Successive edits to an antibody Fv designed against a DUF1456 domain-containing protein

The target was a DUF1456 domain-containing protein from Pasteurellaceae: MNLLSMTKNQIFNLLYNLSGYSFNEKAFVELLKKRGFEASTGKIRNWRRANTDNQNYRPVPDFVLEVIFEEFFKAKRANDGVLTLPFIQPVKKIEEK

The starting Fv, numbered sequentially along each chain, was: VH: EVQLVESGGGLIQPGGSLRLSCVVSGFDITFSYMSWIRQAPGKGLEWVSVIYFFVLTDYADSVKGRFTISRDSSQNTLYLQMNSLRAEDTAVYYCARQGRRNDAWGQGTLVTVSS VL: DIQMTQSPSPLSASVGDRVTITCQASQDISKILNWYQQKPGKAPKLLIHDAKSLKAGVPSRFSGSGSGTDFTFTISSLQPEDIATYYCQQRYISPRTFGGGTKVEIK

Predicted starting complex, target first:
Amino acid sequence: MNLLSMTKNQIFNLLYNLSGYSFNEKAFVELLKKRGFEASTGKIRNWRRANTDNQNYRPVPDFVLEVIFEEFFKAKRANDGVLTLPFIQPVKKIEEK
Amino acid sequence: EVQLVESGGGLIQPGGSLRLSCVVSGFDITFSYMSWIRQAPGKGLEWVSVIYFFVLTDYADSVKGRFTISRDSSQNTLYLQMNSLRAEDTAVYYCARQGRRNDAWGQGTLVTVSS
Amino acid sequence: DIQMTQSPSPLSASVGDRVTITCQASQDISKILNWYQQKPGKAPKLLIHDAKSLKAGVPSRFSGSGSGTDFTFTISSLQPEDIATYYCQQRYISPRTFGGGTKVEIK
């Protein structure tokens, strides 16, 4: 599947995984809330669904795509023009060391 | 200074084709949220198409399959290819950047589809 | 598609009147709604973004409110230069539909 044939939900799911937000769902929820948008892990899960026949499928809103694209540009700028993926780290464990 | 200048409008017969151009200065359109919006004479605004991040395009149902939005980043120019034109496509066509707070609009170009 | 129902249309008022225009979305669009002013022969001009945020340079007599499905645009004291057609637009999801417009005229 090439990018030109992907749906908006498929593109969002790809970016969500590549960014590393899939390992830190709370971080993306909080990012959307900080921008003034209502968000939850449930809504994000529904926006990641590609199958339109699924009862929980919801088309991803434009602002969600805008926010996640902006995160990639911000990560690139923060790393001297080099985009390293993922740029979101898993939730830290309490134990260790 | 931000400027958007549309061109390519004119009189065309039903079934014909036109390509609209929007030459942009003052910002880079490559990853901007760029739209075409039209307004039939004496009517309201109708969103037509959007392109963002080069890989995402979307269209109003009324133009889907007939119109194609594209851009040339090297010339900072947005295009709308309009095929199979109908009388109801008659309108002023605006090129716009529609960011969250950063709207910029051109002056529009008139497309008239008439026998 | 999200339908945007705008009322009234048209509207006549006197200089100094409080003018209220409403916009109703067919589904929840959060606060992701813009208000535009369009004068004859001109491109639309953004006045208010995200339901209530005034763009810099826009007079304080203009205001907006609402969230979810019901939105209100208000001119607190109509001035002669406010003669225009006003549109709402949702930016929640494409197609980014406009309301039908409200033409404001002076009596």
């Amino acid at each position: 599947m090439n990018l030109l044939s992907m749906t908006k939900n498929q593109i969002f799911n790809l970016l969500y995984n590549l960014s590393g937000y899939s390992f830190n769902e709370k971080a993306f929820v909080e990012l959307l809330k900080k921008r003034g948008f209502e968000a939850s892990t449930g809504k994000i899960r529904n926006w990641r669904r590609a199958n339109t026949d699924n009862q929980n499928y919801r088309p991803v809103p434009d602002f969600v795509l805008e926010v996640i694209f902006e995160e990639f540009f911000k990560a690139k700028r923060a790393n001297d023009g080099v985009l390293t993926l993922p740029f979101i780290q898993p939730v830290k464990k309490i134990e260790e060391k | 200074e931000v400027q958007l200048v549309e061109s390519g409008g004119g009189l065309i017969q039903p079934g014909g084709s036109l390509r609209l151009s929007c030459v942009v200065s003052g910002f880079d359109i490559t990853f901007s949220y760029m739209s075409w919006i039209r307004q039939a004479p004496g009517k309201g605004l109708e969103w037509v198409s959007v392109i963002y991040f080069f890989v995402l395009t979307d269209y109003a149902d009324s133009v889907k399959g007939r119109f194609t939005i594209s851009r040339d980043s090297s010339q900072n120019t947005l295009y709308l290819q309009m095929n199979s034109l109908r009388a109801e496509d008659t309108a002023v066509y605006y090129c716009a950047r529609q960011g969250r707070r950063n709207d910029a609009w051109g002056q529009g170009t008139l497309v008239t589809v008439s026998s | 598609d999200i339908q945007m129902t705008q009322s009234p249309s048209p509207l006549s008022a006197s200089v100094g009147d409080r003018v209220t225009i409403t916009c109703q979305a067919s589904q929840d669009i959060s606060k992701i709604l813009n208000w535009y002013q369009q004068k004859p022969g001109k491109a639309p001009k953004l006045l208010i973004h995200d339901a209530k945020s005034l763009k810099a340079g826009v007079p304080s007599r203009f205001s907006g409110s609402g969230s979810g499905t019901d939105f209100t645009f208000t001119i607190s004291s109509l001035q002669p230069e406010d003669i225009a057609t006003y549109y709402c637009q949702q930016r929640y999801i494409s197609p980014r539909t406009f309301g039908g417009g409200t033409k404001v005229e002076i009596k």

All structures and outcomes below were computed rather than measured, and real binding may differ.

The first design combined heavy-chain Y52G with light-chain R91A+S94V. Y52 had grazed target K8, D62 and L65, R91 had formed a salt bridge with target E66, and S94 had hydrogen-bonded to target D62. For binding, the combination was predicted to be highly detrimental. No reliable complex emerged, perhaps because the new residues could not satisfy those acidic side chains.

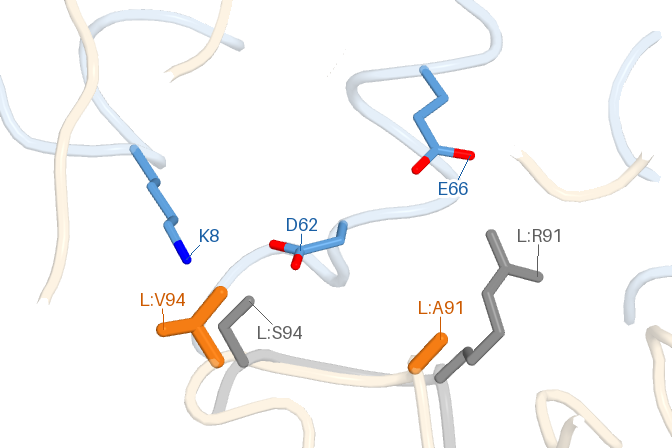
Light-chain S94V+R91A beside target K8, D62 and E66, with old side chains gray, new ones orange and target residues blue. Dashes in these pictures mark polar contacts in a single prediction; the text goes by what most predictions agree on, which may be fewer bonds.

Heavy-chain F53Y+D58Y altered a ring resting on target F69 and F73 and an aspartate paired with target K8. The modelled grip neither tightened nor loosened, and the starting design was retained. Y53 kept the aromatic contacts, Y58 packed against K8, and heavy-chain F54 reached target F69. Packing may have compensated for the lost salt bridge.

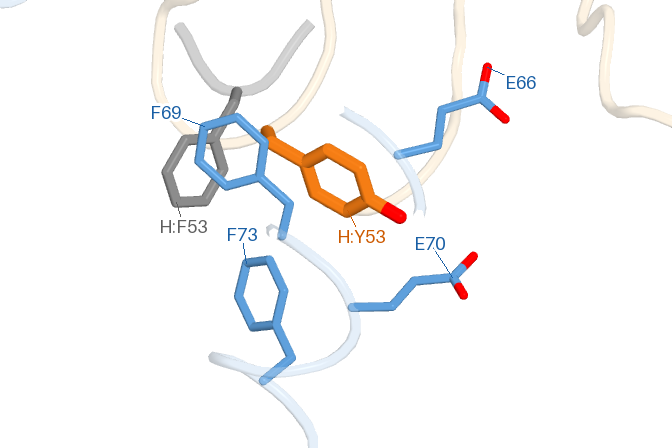
Heavy-chain F53Y with target E66, F69, E70 and F73.

Next came heavy-chain F31Y+D58F with light-chain S94L, at positions that had contacted target F73, K8 and D62, respectively. This variant was expected to bind far more weakly than the best design so far, and could not be placed confidently. Burying the carboxylate of D62 against leucine was one possible cause.

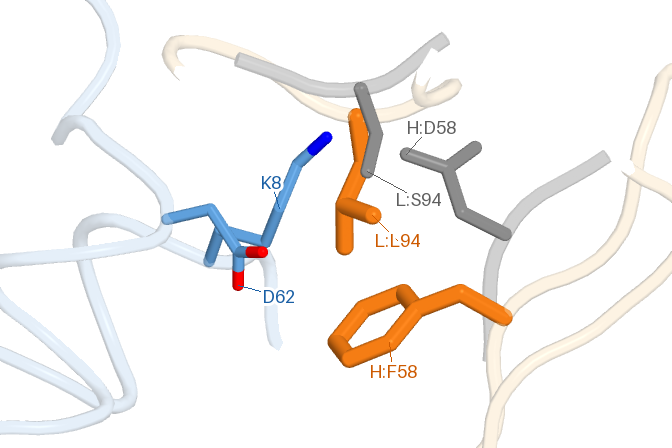
Light-chain S94L and heavy-chain D58F with target K8 and D62.

Heavy-chain Y33N was paired with light-chain Y92G. Y33 had only brushed target D62 and E66, whereas Y92 had packed on target P61 and F63 and bonded to D62 backbone to backbone. The predicted effect on binding was severely detrimental, with no dependable pose. Glycine probably both emptied the ring's site and loosened the loop, although Y33N may have contributed.

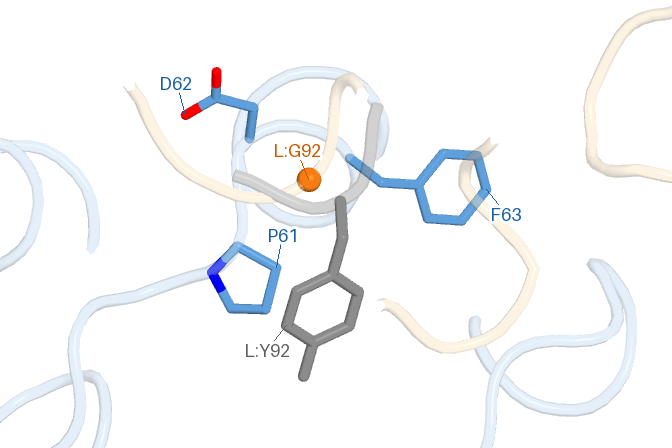
Light-chain Y92G with target P61, D62 and F63.

In heavy-chain Y52T+F53W with light-chain R96K, the edits replaced the tyrosine grazing target K8, D62 and L65, the ring on target F69 and F73, and an arginine bridging target D62 and E66. The computed grip was about unchanged, and the edits were set aside. In a shifted pose, T52 had no steady contact, W53 held both phenylalanines, and K96 paired with E66 while packing on D62. Conserving aromatic character and positive charge apparently sufficed.

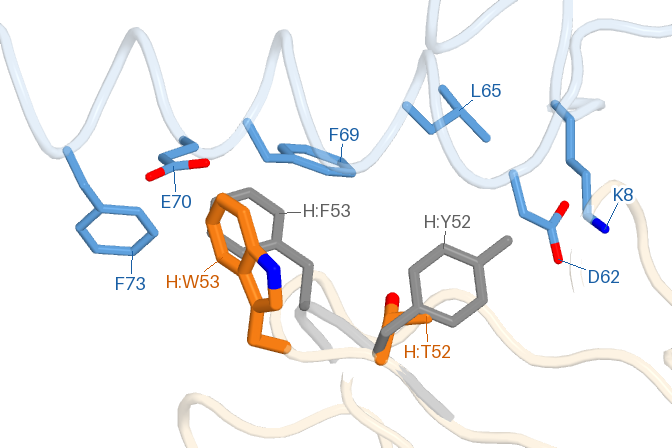
Heavy-chain F53W+Y52T with target K8, D62, L65, F69 and F73.

Heavy-chain Y33K and light-chain K31A replaced a tyrosine at the edge of target D62 and E66 and a lysine lying against target G36. Predicted binding was on par with the starting design, which remained the best so far. K33 formed a salt bridge with E66, but A31 lost contact and heavy-chain D58 came near the like-charged D62, so gains and losses may have cancelled.

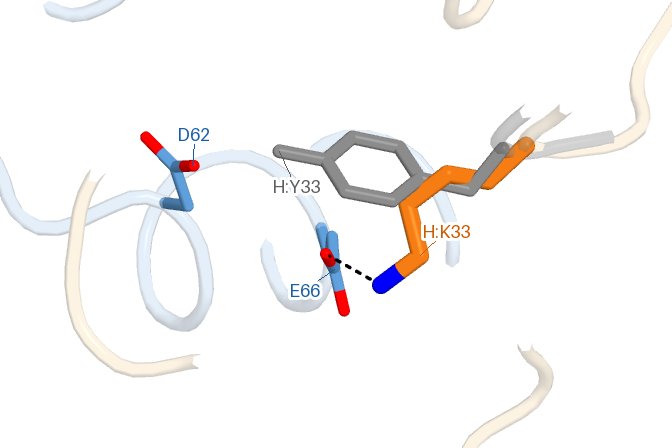
Heavy-chain Y33K with target D62 and E66.

Heavy-chain V55M was tested with light-chain I32Y. V55 had skimmed target L3 and L4, and I32 had packed against target F37 and F63. As far as binding went, the pair was computed to be detrimental. The model settled on no clear arrangement, possibly because tyrosine was too bulky beside those rings.

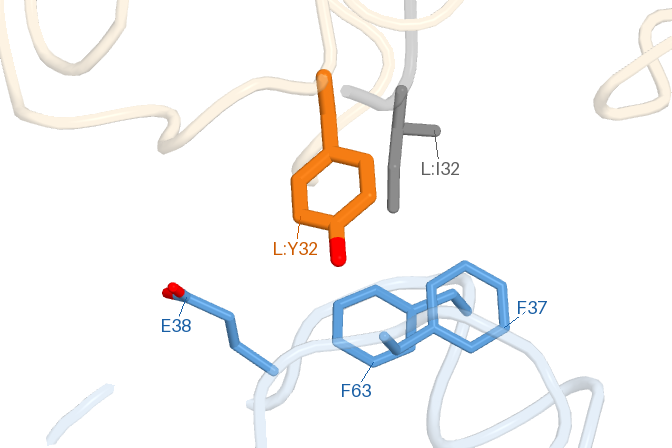
Light-chain I32Y with target F37, E38 and F63.

Another design joined heavy-chain F31Y+L56R to light-chain R96L. F31 had lain on target F73, L56 on target I11 and F69, and R96 had paired with target D62 and E66. The predicted grip loosened, and the pose was uncertain. Plausibly the chemistry was mismatched twice, with a charge on a hydrophobic patch near target K8 and a leucine facing carboxylates.

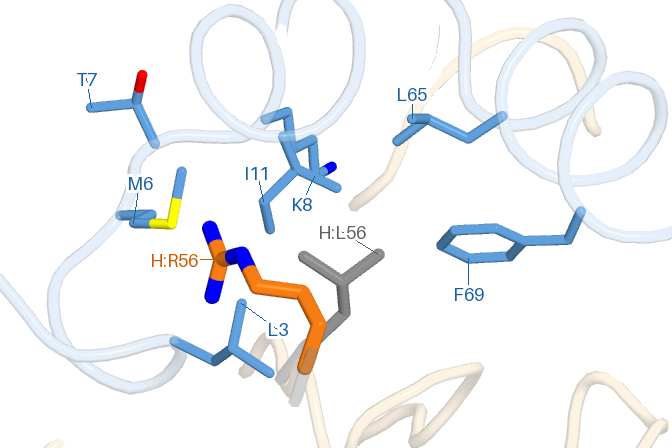
Heavy-chain L56R with target K8, I11, L65 and F69.

Heavy-chain Y52N with light-chain Y92K replaced the tyrosine near target K8, D62 and L65 and the one on target P61 and F63. Weaker binding than the best design so far was expected, and no trustworthy complex formed. Since threonine had been tolerated at heavy-chain 52, losing the light-chain ring seemed the likelier cause.

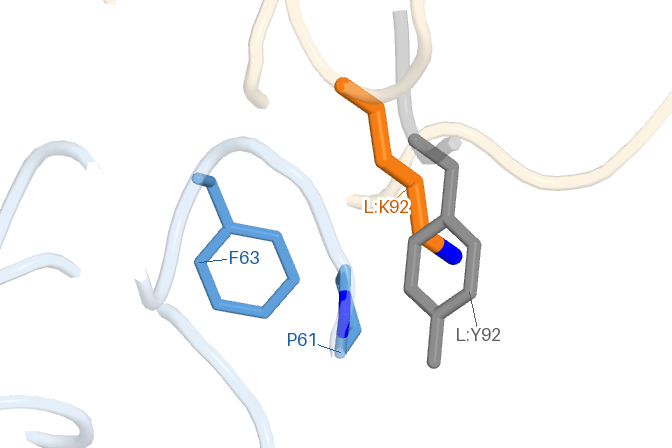
Light-chain Y92K with target P61 and F63.

Heavy-chain Y52W was then combined with light-chain I93L. Y52 had made only marginal contact with target K8, D62 and L65, and I93 had rested on target P59 and P61. For binding, the pair was predicted to be beneficial, and both edits were carried forward. W52 packed on D62, L65 and E66, while L93 retained only P59. Target K8 exchanged its salt bridge to heavy-chain D58 for contacts with heavy-chain L56 and light-chain S94. The broader indole probably filled space that tyrosine had left open, though neither edit was tested alone.

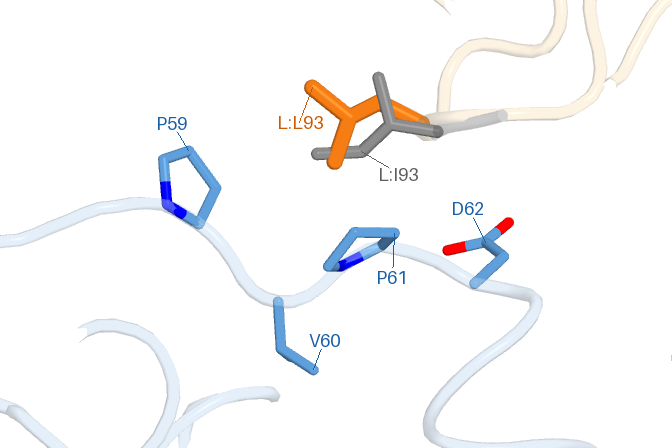
Light-chain I93L with target P59, V60, P61 and D62.

On this background came heavy-chain F31M+L56F+D58F. F31 had touched target F69 and F73, L56 had touched target K8 and I11, and D58 no longer had a steady partner. The modelled grip tightened, making this the best design so far. M31 kept F73, F56 added target L65 to the leucine's contacts, and F58 packed on K8. Aromatic rings likely suited the lysine's long aliphatic stem and the nonpolar surface beside it. The presence of D58F here also suggested that it had not alone undermined the third design.

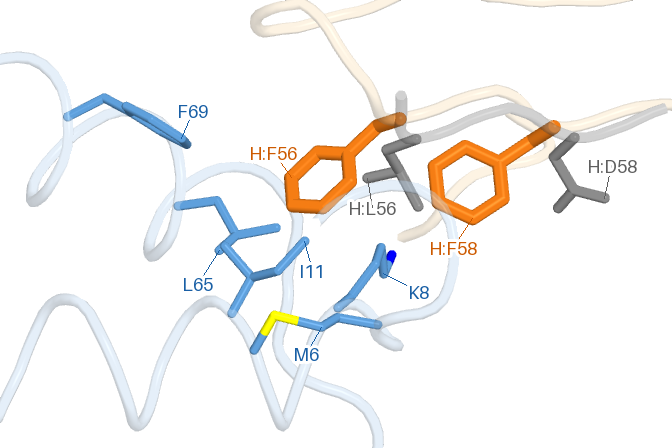
Heavy-chain L56F+D58F with target K8, I11, L65 and F69.

Heavy-chain M31Y+Y33F+W52G changed the methionine on target F73, the tyrosine grazing target D62, and the tryptophan across target D62, L65 and E66. This variant was expected to bind much more weakly than the best design so far. Y31 kept F73 and hydrogen-bonded to target K76, and F33 packed on target E66 and F69, but G52 made no steady contact. The additions apparently could not offset the space vacated by the indole.

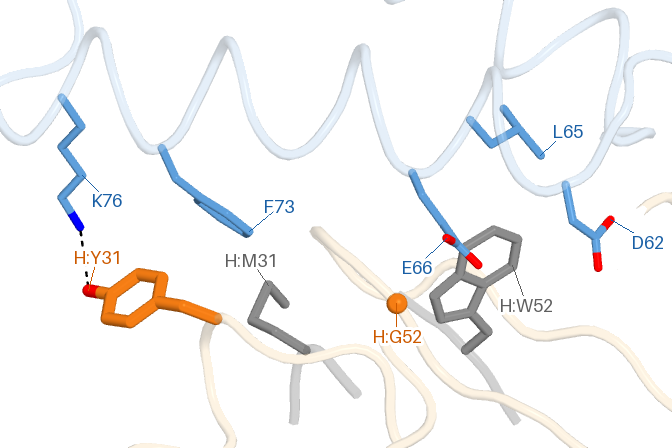
Heavy-chain W52G+M31Y with target D62, L65, E66, F73 and K76.

Heavy-chain F56Y accompanied light-chain Y92E. F56 had covered target K8, I11 and L65, while Y92 had packed on target P61 and F63 and bonded to the D62 backbone. The computed effect on binding was strongly detrimental. Y56 lost L65, and E92 kept P61 and the backbone bond but lost F63, as did light-chain I32. Both edits brought polar groups to nonpolar surfaces, and the glutamate may also have been repelled by D62.

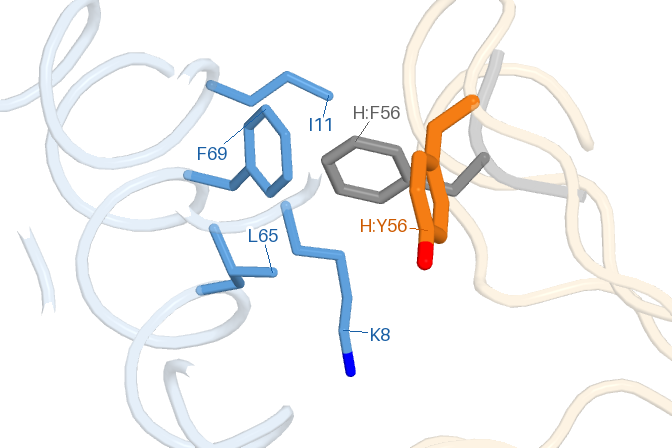
Heavy-chain F56Y with target K8, I11, L65 and F69.

The next design carried heavy-chain D28T and light-chain R91K+L93I. D28 had lacked steady contact, R91 by now only brushed target D62, and L93 had lain on target P59. The predicted grip tightened, and all three edits were kept. Contacts at the edited positions were unchanged and did not explain the gain. Elsewhere, heavy-chain R100 and R101 gained hydrogen bonds to the backbone of target G36 and R35, respectively, and R100 moved from target F37 to F63, which light-chain I32 and Y92 released. The benefit may therefore have been indirect.

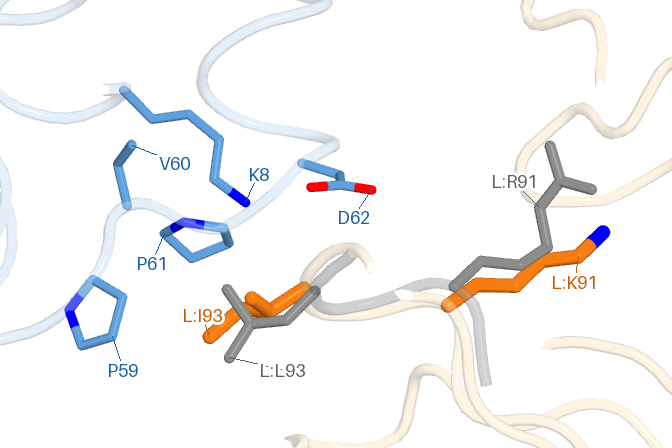
Light-chain L93I+R91K with target K8, P59, P61 and D62.

Light-chain S30N+I93L altered a serine with no steady partner and the isoleucine on target P59. Expected binding matched the best design so far, and the edits were not adopted. N30 just reached target F37 and E38, and L93 kept P59, suggesting that either branched side chain served at position 93.

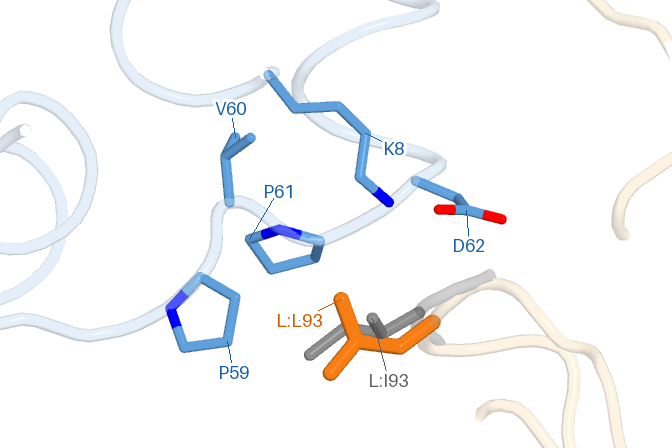
Light-chain I93L with target P59, V60, P61 and D62.

Heavy-chain R100D was combined with light-chain K91R+Y92D. R100 had bonded to the backbone of target R35 and G36 and packed on target F63, K91 had grazed target D62, and Y92 had touched target F37, P61 and the D62 backbone. For binding, the set was predicted to be highly detrimental, leaving no credible pose. The aspartates probably gave up packing and hydrogen bonds while adding negative charge near an acidic surface.

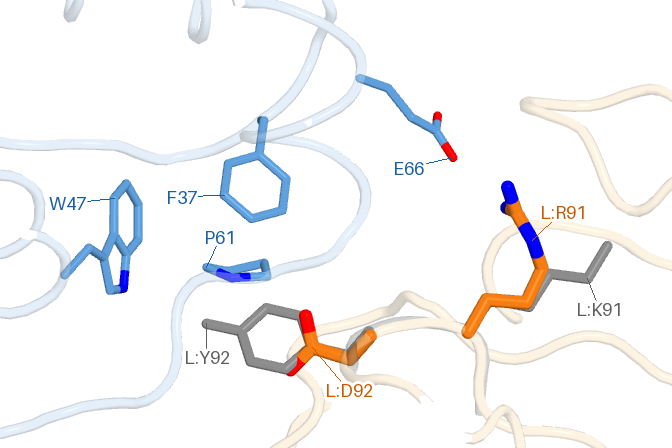
Light-chain Y92D+K91R with target F37, W47, P61 and E66.

The best design overall carried heavy-chain D28T+F31M+Y52W+L56F+D58F and light-chain R91K. It was predicted to bind far better than the start, although its interface was modelled with only moderate confidence.

Its sequences were: VH: EVQLVESGGGLIQPGGSLRLSCVVSGFTITMSYMSWIRQAPGKGLEWVSVIWFFVFTFYADSVKGRFTISRDSSQNTLYLQMNSLRAEDTAVYYCARQGRRNDAWGQGTLVTVSS VL: DIQMTQSPSPLSASVGDRVTITCQASQDISKILNWYQQKPGKAPKLLIHDAKSLKAGVPSRFSGSGSGTDFTFTISSLQPEDIATYYCQQKYISPRTFGGGTKVEIK

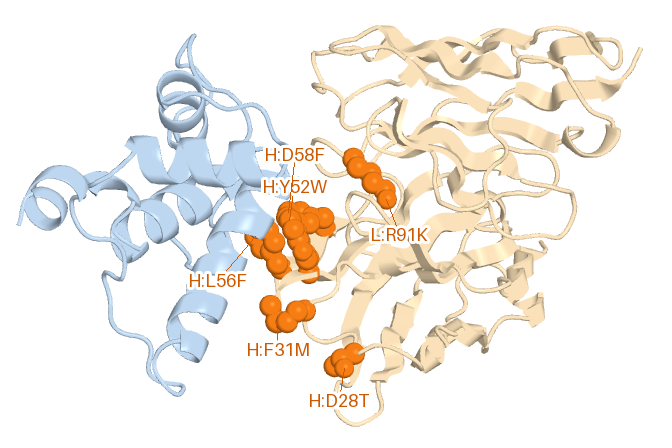
The whole final complex, with the target pale blue, the binder pale orange and side chains that differ from the start as orange spheres.

Taken together, the predictions favored large nonpolar heavy-chain residues over the target's helices: tryptophan at 52 across D62, L65 and E66, phenylalanines at 56 and 58 around K8 and I11, aromatics at 53 and 54 on F69 and F73, and methionine at 31 on F73. In the light chain, they favored tyrosine at 92 against target F37 and P61, isoleucine at 32 on F37, and isoleucine or leucine at 93 on P59. The acidic D62 and E66 suited serine at light-chain 94 and a positive charge at 96, while heavy-chain R100 and R101 supplied hydrogen bonds to the backbone around target R35.

Because edits always came in groups, individual penalties remained inferred. The predictions most consistently disfavored replacing light-chain Y92. They also weighed against hydrophobic residues at light-chain 94 or 96, alanine at light-chain 91, tyrosine at light-chain 32 or heavy-chain 31, glycine at heavy-chain 52, polar groups at heavy-chain 56, and an acid at heavy-chain 100.